# A nanobody against a helical face of antibiotic biosynthesis monooxygenase

How can a binder cover a greasy surface without stranding the charges beside it? That is the problem posed by this site on an antibiotic biosynthesis monooxygenase from Alphaproteobacteria, where helices mix alanine, methionine and leucine with acidic side chains. Every structure and every effect on binding here is computed, not measured.

Target sequence: MPPKPPYYAVIFPNRRTTEDNEGYAAMAAAMVELAQQQPGYLGMDSVRDPESREGITVSYWQDEESILAWKQVSEHRLAQKMGREKWYESYTAHVARVDRSYGFGNNEDA

Starting nanobody: DVQLVESGGGLVQPGGSLRLSCAASGDILIILPMGWYRQAPGKQRELVATIVDEPAKKYADSVKGRFTISRDNAKNTVYLQMNSLRPEDTAVYYCNARVLTRSYKIQDYWGQGTLVTVSS

Residues are numbered sequentially along each chain, without an antibody numbering scheme. Each round mutates the running best, initially the starting nanobody.

At the outset, the binder's CDR1 loop sets Ile30 and Leu32 against the target's helices, while Val52 in CDR2 meets target Leu34 and Gln37. CDR3 contributes Leu100, Tyr104 and Ile106. Binder Arg98 and framework Arg71 form salt bridges with target Glu33 and Glu75, respectively.

## The three binding loops

Q: In round 1, is L32I predicted to make the nanobody a better binder?

A: Yes, it is, and the variant becomes the running best. In CDR1, Ile32 keeps the leucine's contacts with target Ala30 and Leu34 and adds Glu33. Binder Leu100 also gains target Ala30. Branching nearer the backbone may fit this helix more snugly without sacrificing nonpolar character.

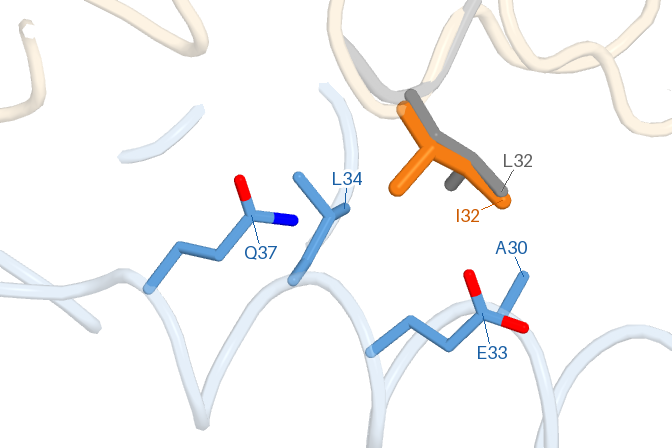
L32I beside target Ala30, Glu33, Leu34 and Gln37, with the old side chain gray, the new one orange and target residues blue. In every panel, a dashed line is a polar contact in that particular model; the text follows the consensus of the predictions, so the two can differ.

Q: Does the model suggest that K57I+R102L+K105E favours or disfavours binding?

A: It strongly disfavours predicted binding and is dropped. None of these CDR2 and CDR3 positions touches the target steadily, before or after. Yet CDR1 gains contacts with target Arg77 and Met82, binder Ile30 and Arg71 lose target Glu75, and binder Val52 loses target Leu34. Stripping positive charge may hurt against an acidic site, but no single mutation can be blamed.

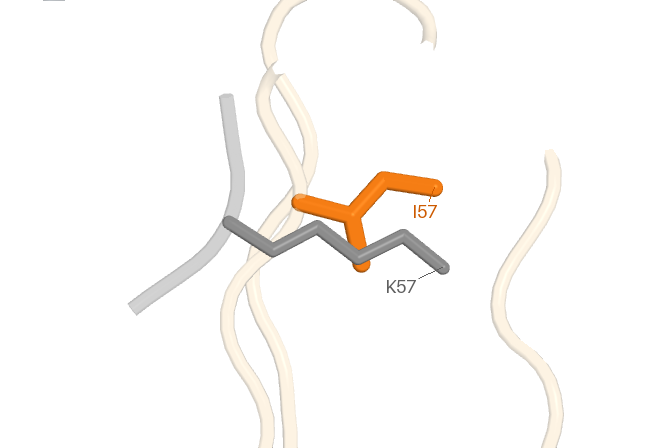
K57I, with no target residue close enough to be drawn.

Q: Suppose P33Y+D53S+Y104N were introduced. What would happen to predicted binding?

A: It would likely improve, and this becomes the running best. Binder positions 33 and 53, in CDR1 and CDR2, go from grazing the target to no steady contact. Asn104 gives up the tyrosine's hydrogen bond to target Asp20 and its contacts with Glu22 and Gly23, keeping only Ala26. Binder Leu29 gains target Leu78. The contacts do not readily explain the gain, and the credit belongs to the set.

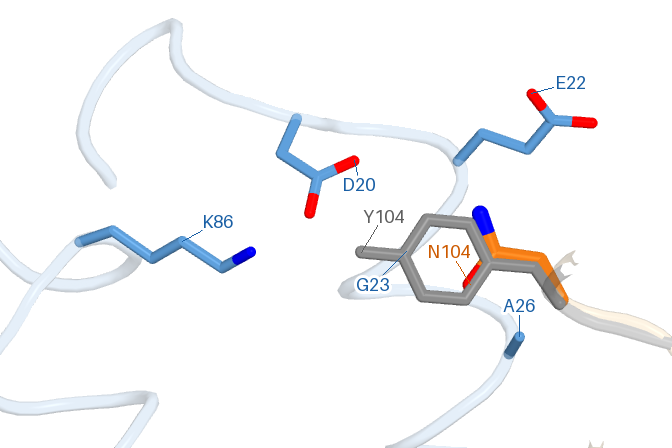
Y104N near target Asp20, Glu22, Gly23 and Ala26.

## The surface around target Met27

Q: True or false: compared with the running best, I31F+A56G+L100F changes predicted binding very little.

A: False; modelled binding deteriorates sharply, so the set is discarded. Binder positions 31 and 56 still only brush the target, and Phe100 meets target Ala26, Met27 and Ala30 as leucine does. Binder Leu29 loses target Met27, while binder Asn104 trades target Ala26 for Gly23. The ring at 100 may displace its neighbours, though this round cannot isolate it.

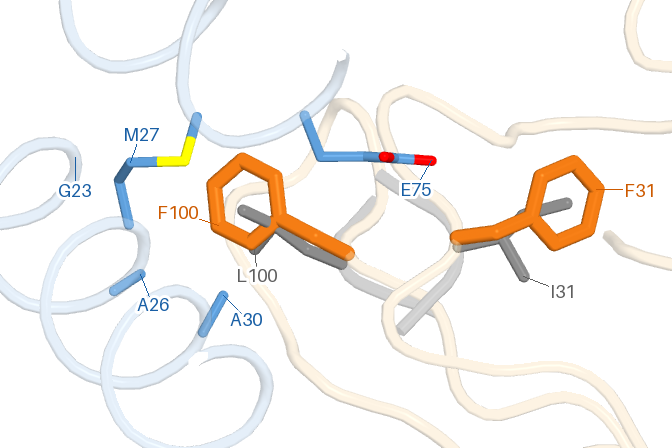
L100F and I31F with target Gly23, Ala26, Met27, Ala30 and Glu75.

Q: Is I30L+I32L+N104Y expected to give a better binder?

A: No, a worse one by prediction, and it is set aside. Binder Leu30 keeps target Met27 and Glu75 but loses Met31, while binder Leu32 touches the same residues as isoleucine. Tyr104 regains its broad contacts and its hydrogen bond to target Asp20, but binder Leu100 loses target Ala26 and Ala30. Gains at the edge may not repay looser packing at the centre.

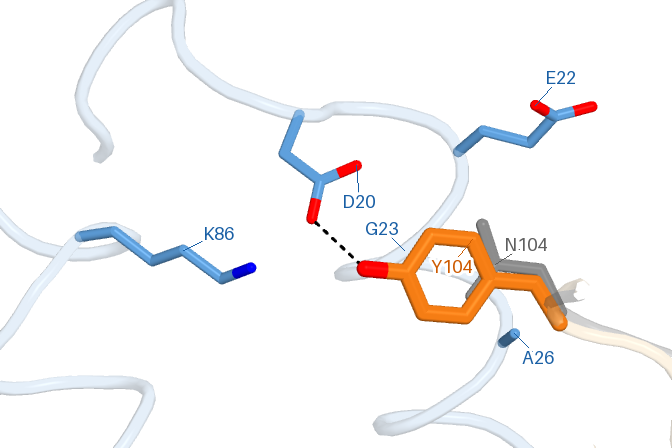
N104Y near target Asp20, Glu22, Gly23 and Ala26.

Q: Would I30Y+V52Q+L100W favour or disfavour binding in the model?

A: It heavily disfavours predicted binding and is not kept. In the running best, binder Ile30 and Leu100 share target Met27, and binder Val52 touches target Gln37. The variant cannot be placed reliably, so its contacts are unknown. Crowding by the large rings is plausible, but the mutations are not separated.

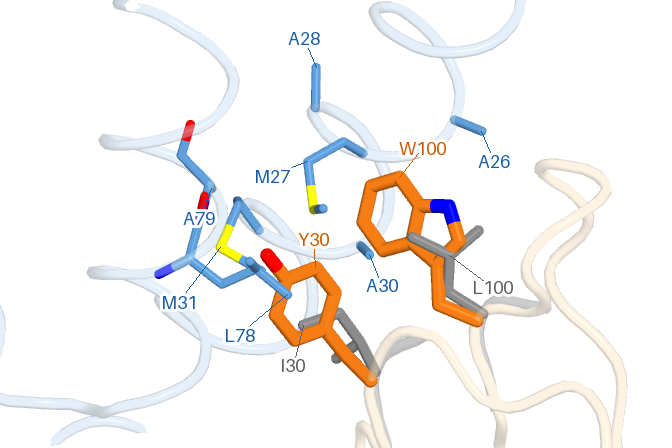
I30Y and L100W, with the variant laid onto the earlier pose near target Ala26, Met27, Ala30, Met31 and Leu78.

## CDR3 and CDR2 along the helix

Q: Suppose R98K were introduced. How would modelled binding respond?

A: It would probably weaken, so Arg98 stays. The binder's lysine still lies against target Glu33 and forms the salt bridge, leaving no lost contact to explain the drop. Arginine's longer reach and flat, multiply hydrogen-bonding tip may suit the carboxylate better.

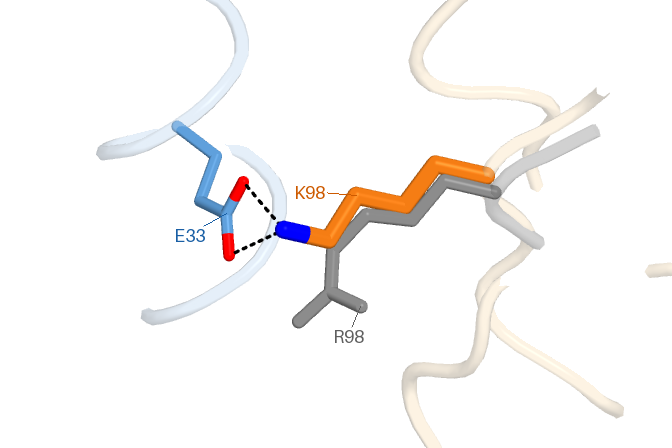
R98K beside target Glu33.

Q: True or false: N104S makes little difference to predicted binding.

A: True, and the running best retains Asn104. The binder's serine touches target Glu22 instead of Ala26. Either small polar residue seems acceptable at this edge, which suggests that neither contact matters much.

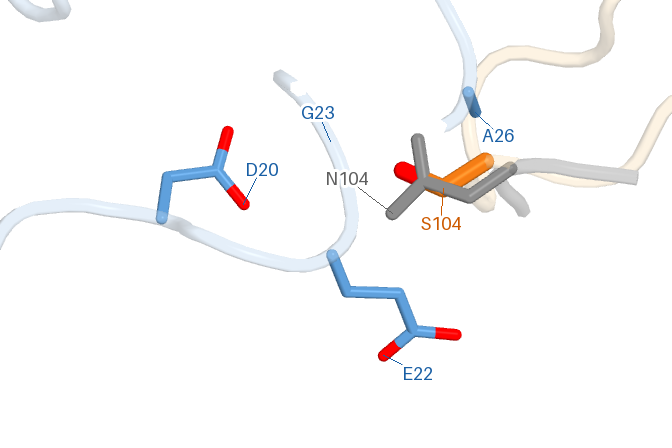
N104S near target Asp20, Glu22, Gly23 and Ala26.

Q: Does V52D improve the binder in the prediction?

A: No, predicted binding is far worse, and Val52 stays. The valine rests against target Gln37, whereas aspartate finds no steady partner and the nanobody docks differently. A carboxylate is costly to strip of water, and it may also be repelled by this acidic face.

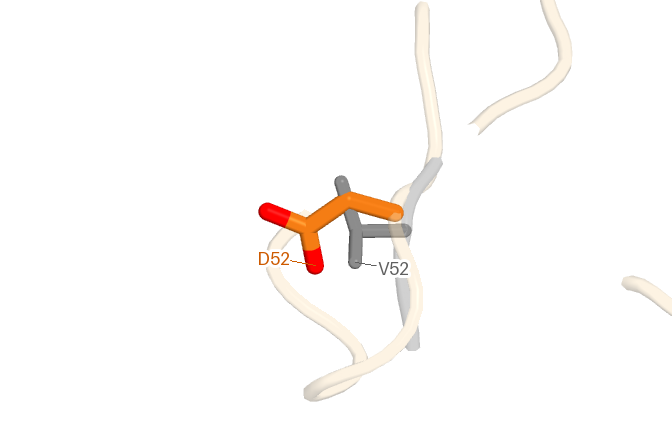
V52D, with the old binder laid onto the new pose and no target residue near enough to draw.

Q: Is L100I computed to favour or disfavour binding?

A: It strongly disfavours binding in the model and is rejected. Binder Leu100 nestles against target Ala26, Met27 and Ala30, but the isoleucine variant has no dependable docking arrangement. Since the two residues are equal in size and similarly greasy, shape probably matters here.

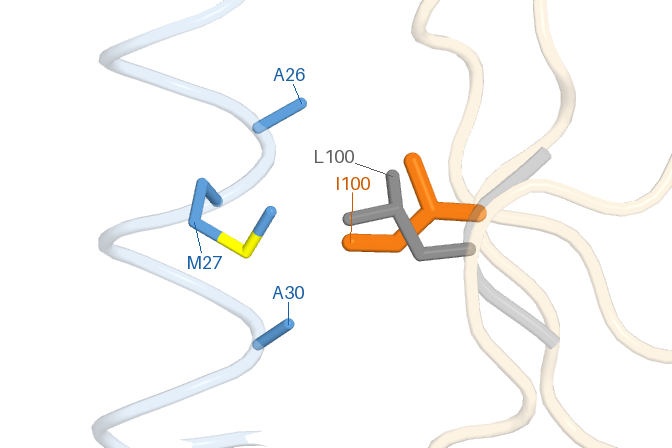
L100I with target Ala26, Met27 and Ala30.

Q: If R98S were introduced, what would the model expect of binding?

A: It would probably weaken a great deal, so Arg98 is retained. Serine has neither the charge nor the length to reproduce the salt bridge to target Glu33, and no trustworthy complex emerges. Together with the milder loss for lysine, this suggests that the ion pair anchors CDR3.

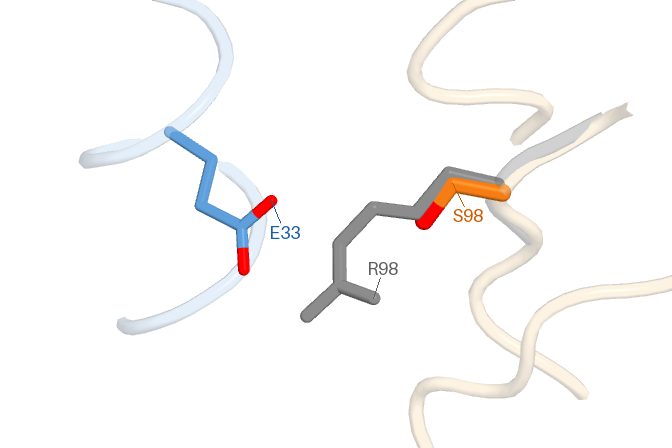
R98S, with the variant laid onto the earlier pose beside target Glu33.

## CDR1 and the CDR2 rim

Q: True or false: I30V leaves predicted binding nearly unchanged.

A: True, and Ile30 remains in the running best. The binder's valine, one carbon smaller, keeps target Met27 and Glu75 and lets go of Met31. That contact therefore looks dispensable, and its loss is unlikely to explain round 5 by itself.

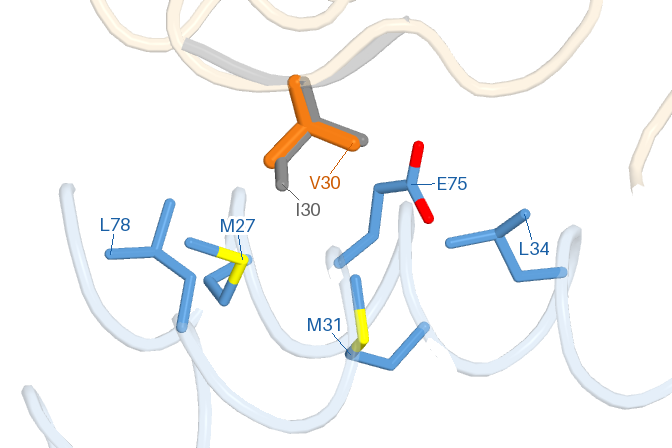
I30V among target Met27, Met31, Leu34, Glu75 and Leu78.

Q: Does I31W+P55D+A56L make a better binder, as modelled?

A: No, predicted binding is about the same, and the set is not adopted. Binder Trp31 only skims target Leu34 and Glu75. In CDR2, Asp55 loses the proline's contact with target Pro39, while Leu56 settles more fully against target Gln37. These rim positions appear permissive, although gains and losses could be cancelling.

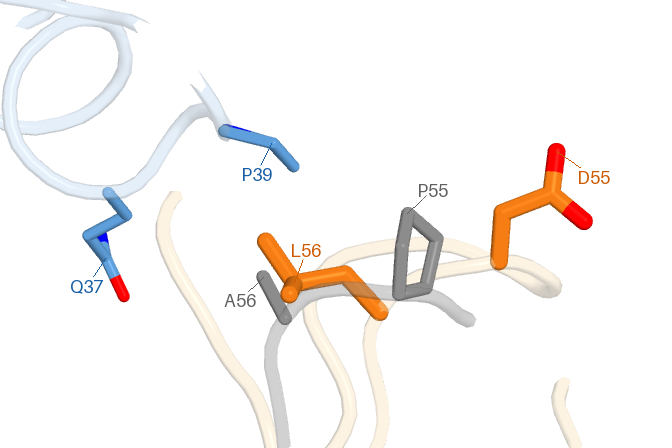
A56L and P55D beside target Gln37 and Pro39.

Q: On its own, would I30Y favour or disfavour modelled binding?

A: It greatly disfavours predicted binding and is dropped. Binder Ile30 fits among target Met27, Met31 and Glu75, but with tyrosine the model finds no convincing placement. A space that accepts valine or isoleucine may be too tight for a ring. This mutation alone could account for round 6, though that does not clear its companions.

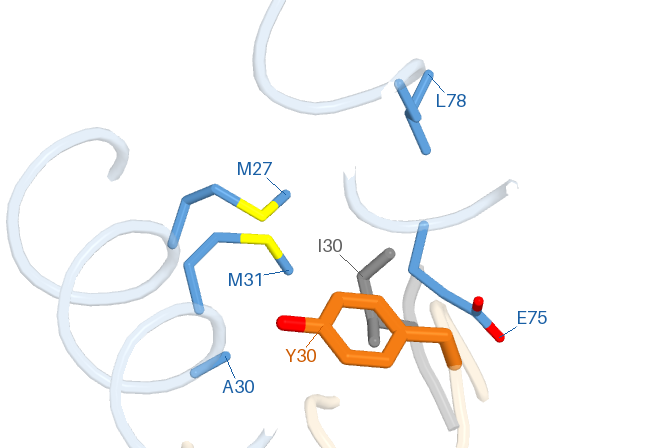
I30Y with target Met27, Ala30, Met31, Glu75 and Leu78.

## CDR3 from target Asp20 to Glu33

Q: Suppose K58R+R98N+I106R were introduced. What would become of predicted binding?

A: It would probably weaken severely, and the running best stands. Binder position 58 has no steady contact either way. Asn98 loses target Glu33, and Arg106 takes over that salt bridge while abandoning the isoleucine's contacts with target Ala29 and Ala30. Binder Leu100 also loses target Ala30. The relocated ion pair apparently cannot replace the original bridge and its neighbouring nonpolar packing.

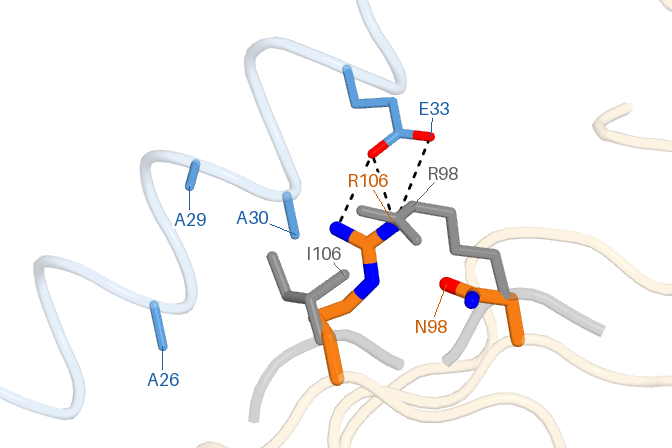
I106R and R98N with target Ala26, Ala29, Ala30 and Glu33.

Q: True or false: N104K has very little effect on computed binding.

A: False; predicted binding deteriorates, so Asn104 stays. The binder's lysine leaves target Ala26, touches Glu22 and Gly23, and forms a salt bridge with Asp20. An ion pair at the edge may earn too little to pay for restraining a long, well-hydrated side chain.

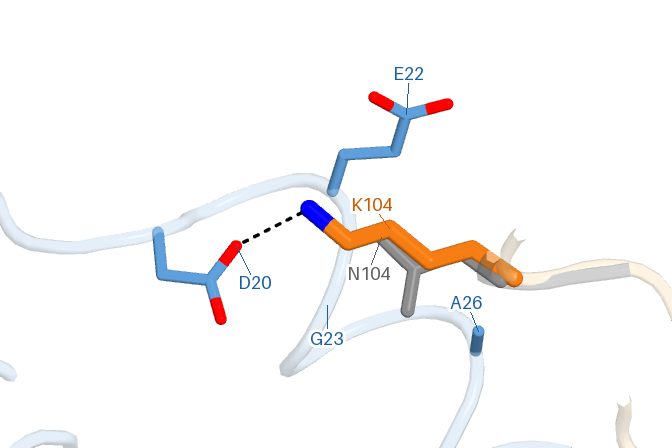
N104K near target Asp20, Glu22, Gly23 and Ala26.

Q: Is P55F+R98H+I106Y predicted to produce a better binder?

A: No, a far worse one by prediction, and it is discarded. The replaced binder residues contact target Pro39, Glu33 and the Ala29–Ala30 patch, respectively, and the variant's docking is too uncertain to assign new contacts. Short, mostly neutral histidine is probably a poor substitute for Arg98, but the other rings may contribute.

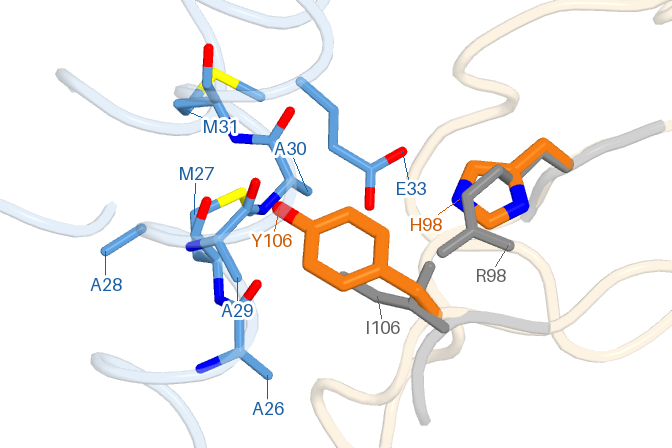
I106Y and R98H, with the variant laid onto the earlier pose near target Ala26, Ala29, Ala30 and Glu33.

Q: Does L100Y favour or disfavour binding, according to the prediction?

A: It strongly disfavours modelled binding, and Leu100 is kept. With tyrosine replacing the leucine that meets target Ala26, Met27 and Ala30, no reliable complex appears. Isoleucine also fares badly alone, as do phenylalanine and tryptophan within sets, suggesting a close match to leucine's shape.

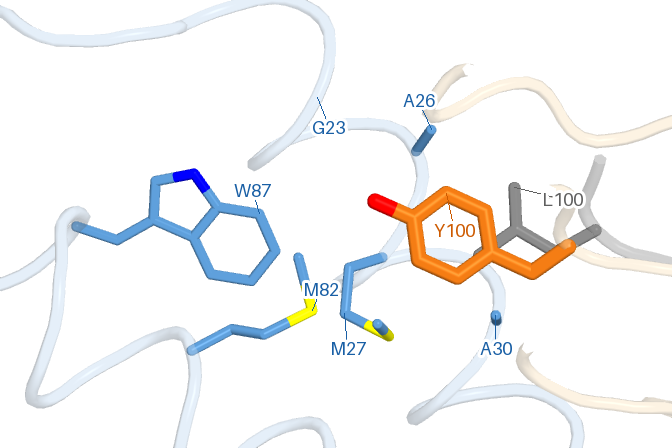
L100Y with target Ala26, Met27, Ala30, Met82 and Trp87.

## The whole interface

The overall best is the design from round 3, carrying L32I+P33Y+D53S+Y104N. Its predicted binding is far better than the starting nanobody's, and its interface is modelled with confidence.

Final nanobody: DVQLVESGGGLVQPGGSLRLSCAASGDILIIIYMGWYRQAPGKQRELVATIVSEPAKKYADSVKGRFTISRDNAKNTVYLQMNSLRPEDTAVYYCNARVLTRSNKIQDYWGQGTLVTVSS

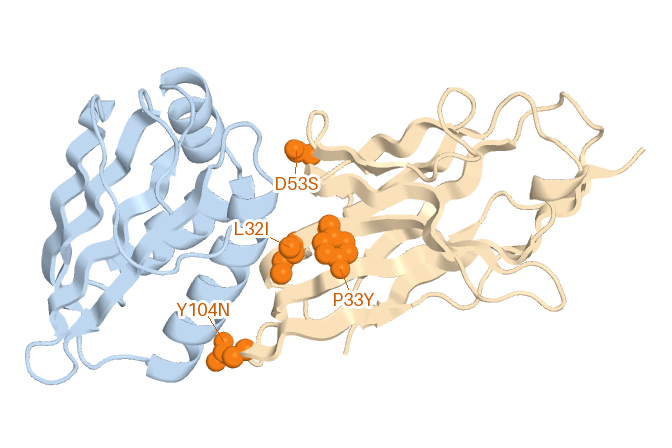
The final complex, with the target pale blue, the binder pale orange and side chains that differ from the start as orange spheres.

The predictions favour compact aliphatic side chains over the target's Ala26, Met27 and Ala30. In the binder, that means leucine at 100, isoleucine or valine at 30, and isoleucine at 32. Binder Ile106 extends this cover to target Ala29, though it is never changed alone.

For target Glu33, the model prefers arginine at binder position 98, even over lysine. Binder Arg71 pairs with target Glu75 but is not tested directly. Valine suits binder position 52, and a small polar residue suffices at 104, while 31, 55 and 56 tolerate at least one combined change.

The predictions argue against aromatic rings at binder positions 30 and 100, isoleucine at 100, aspartate at 52, lysine at 104 and loss of the charge at 98. They also caution against removing several positive charges at once, even from positions with no steady hold on the target.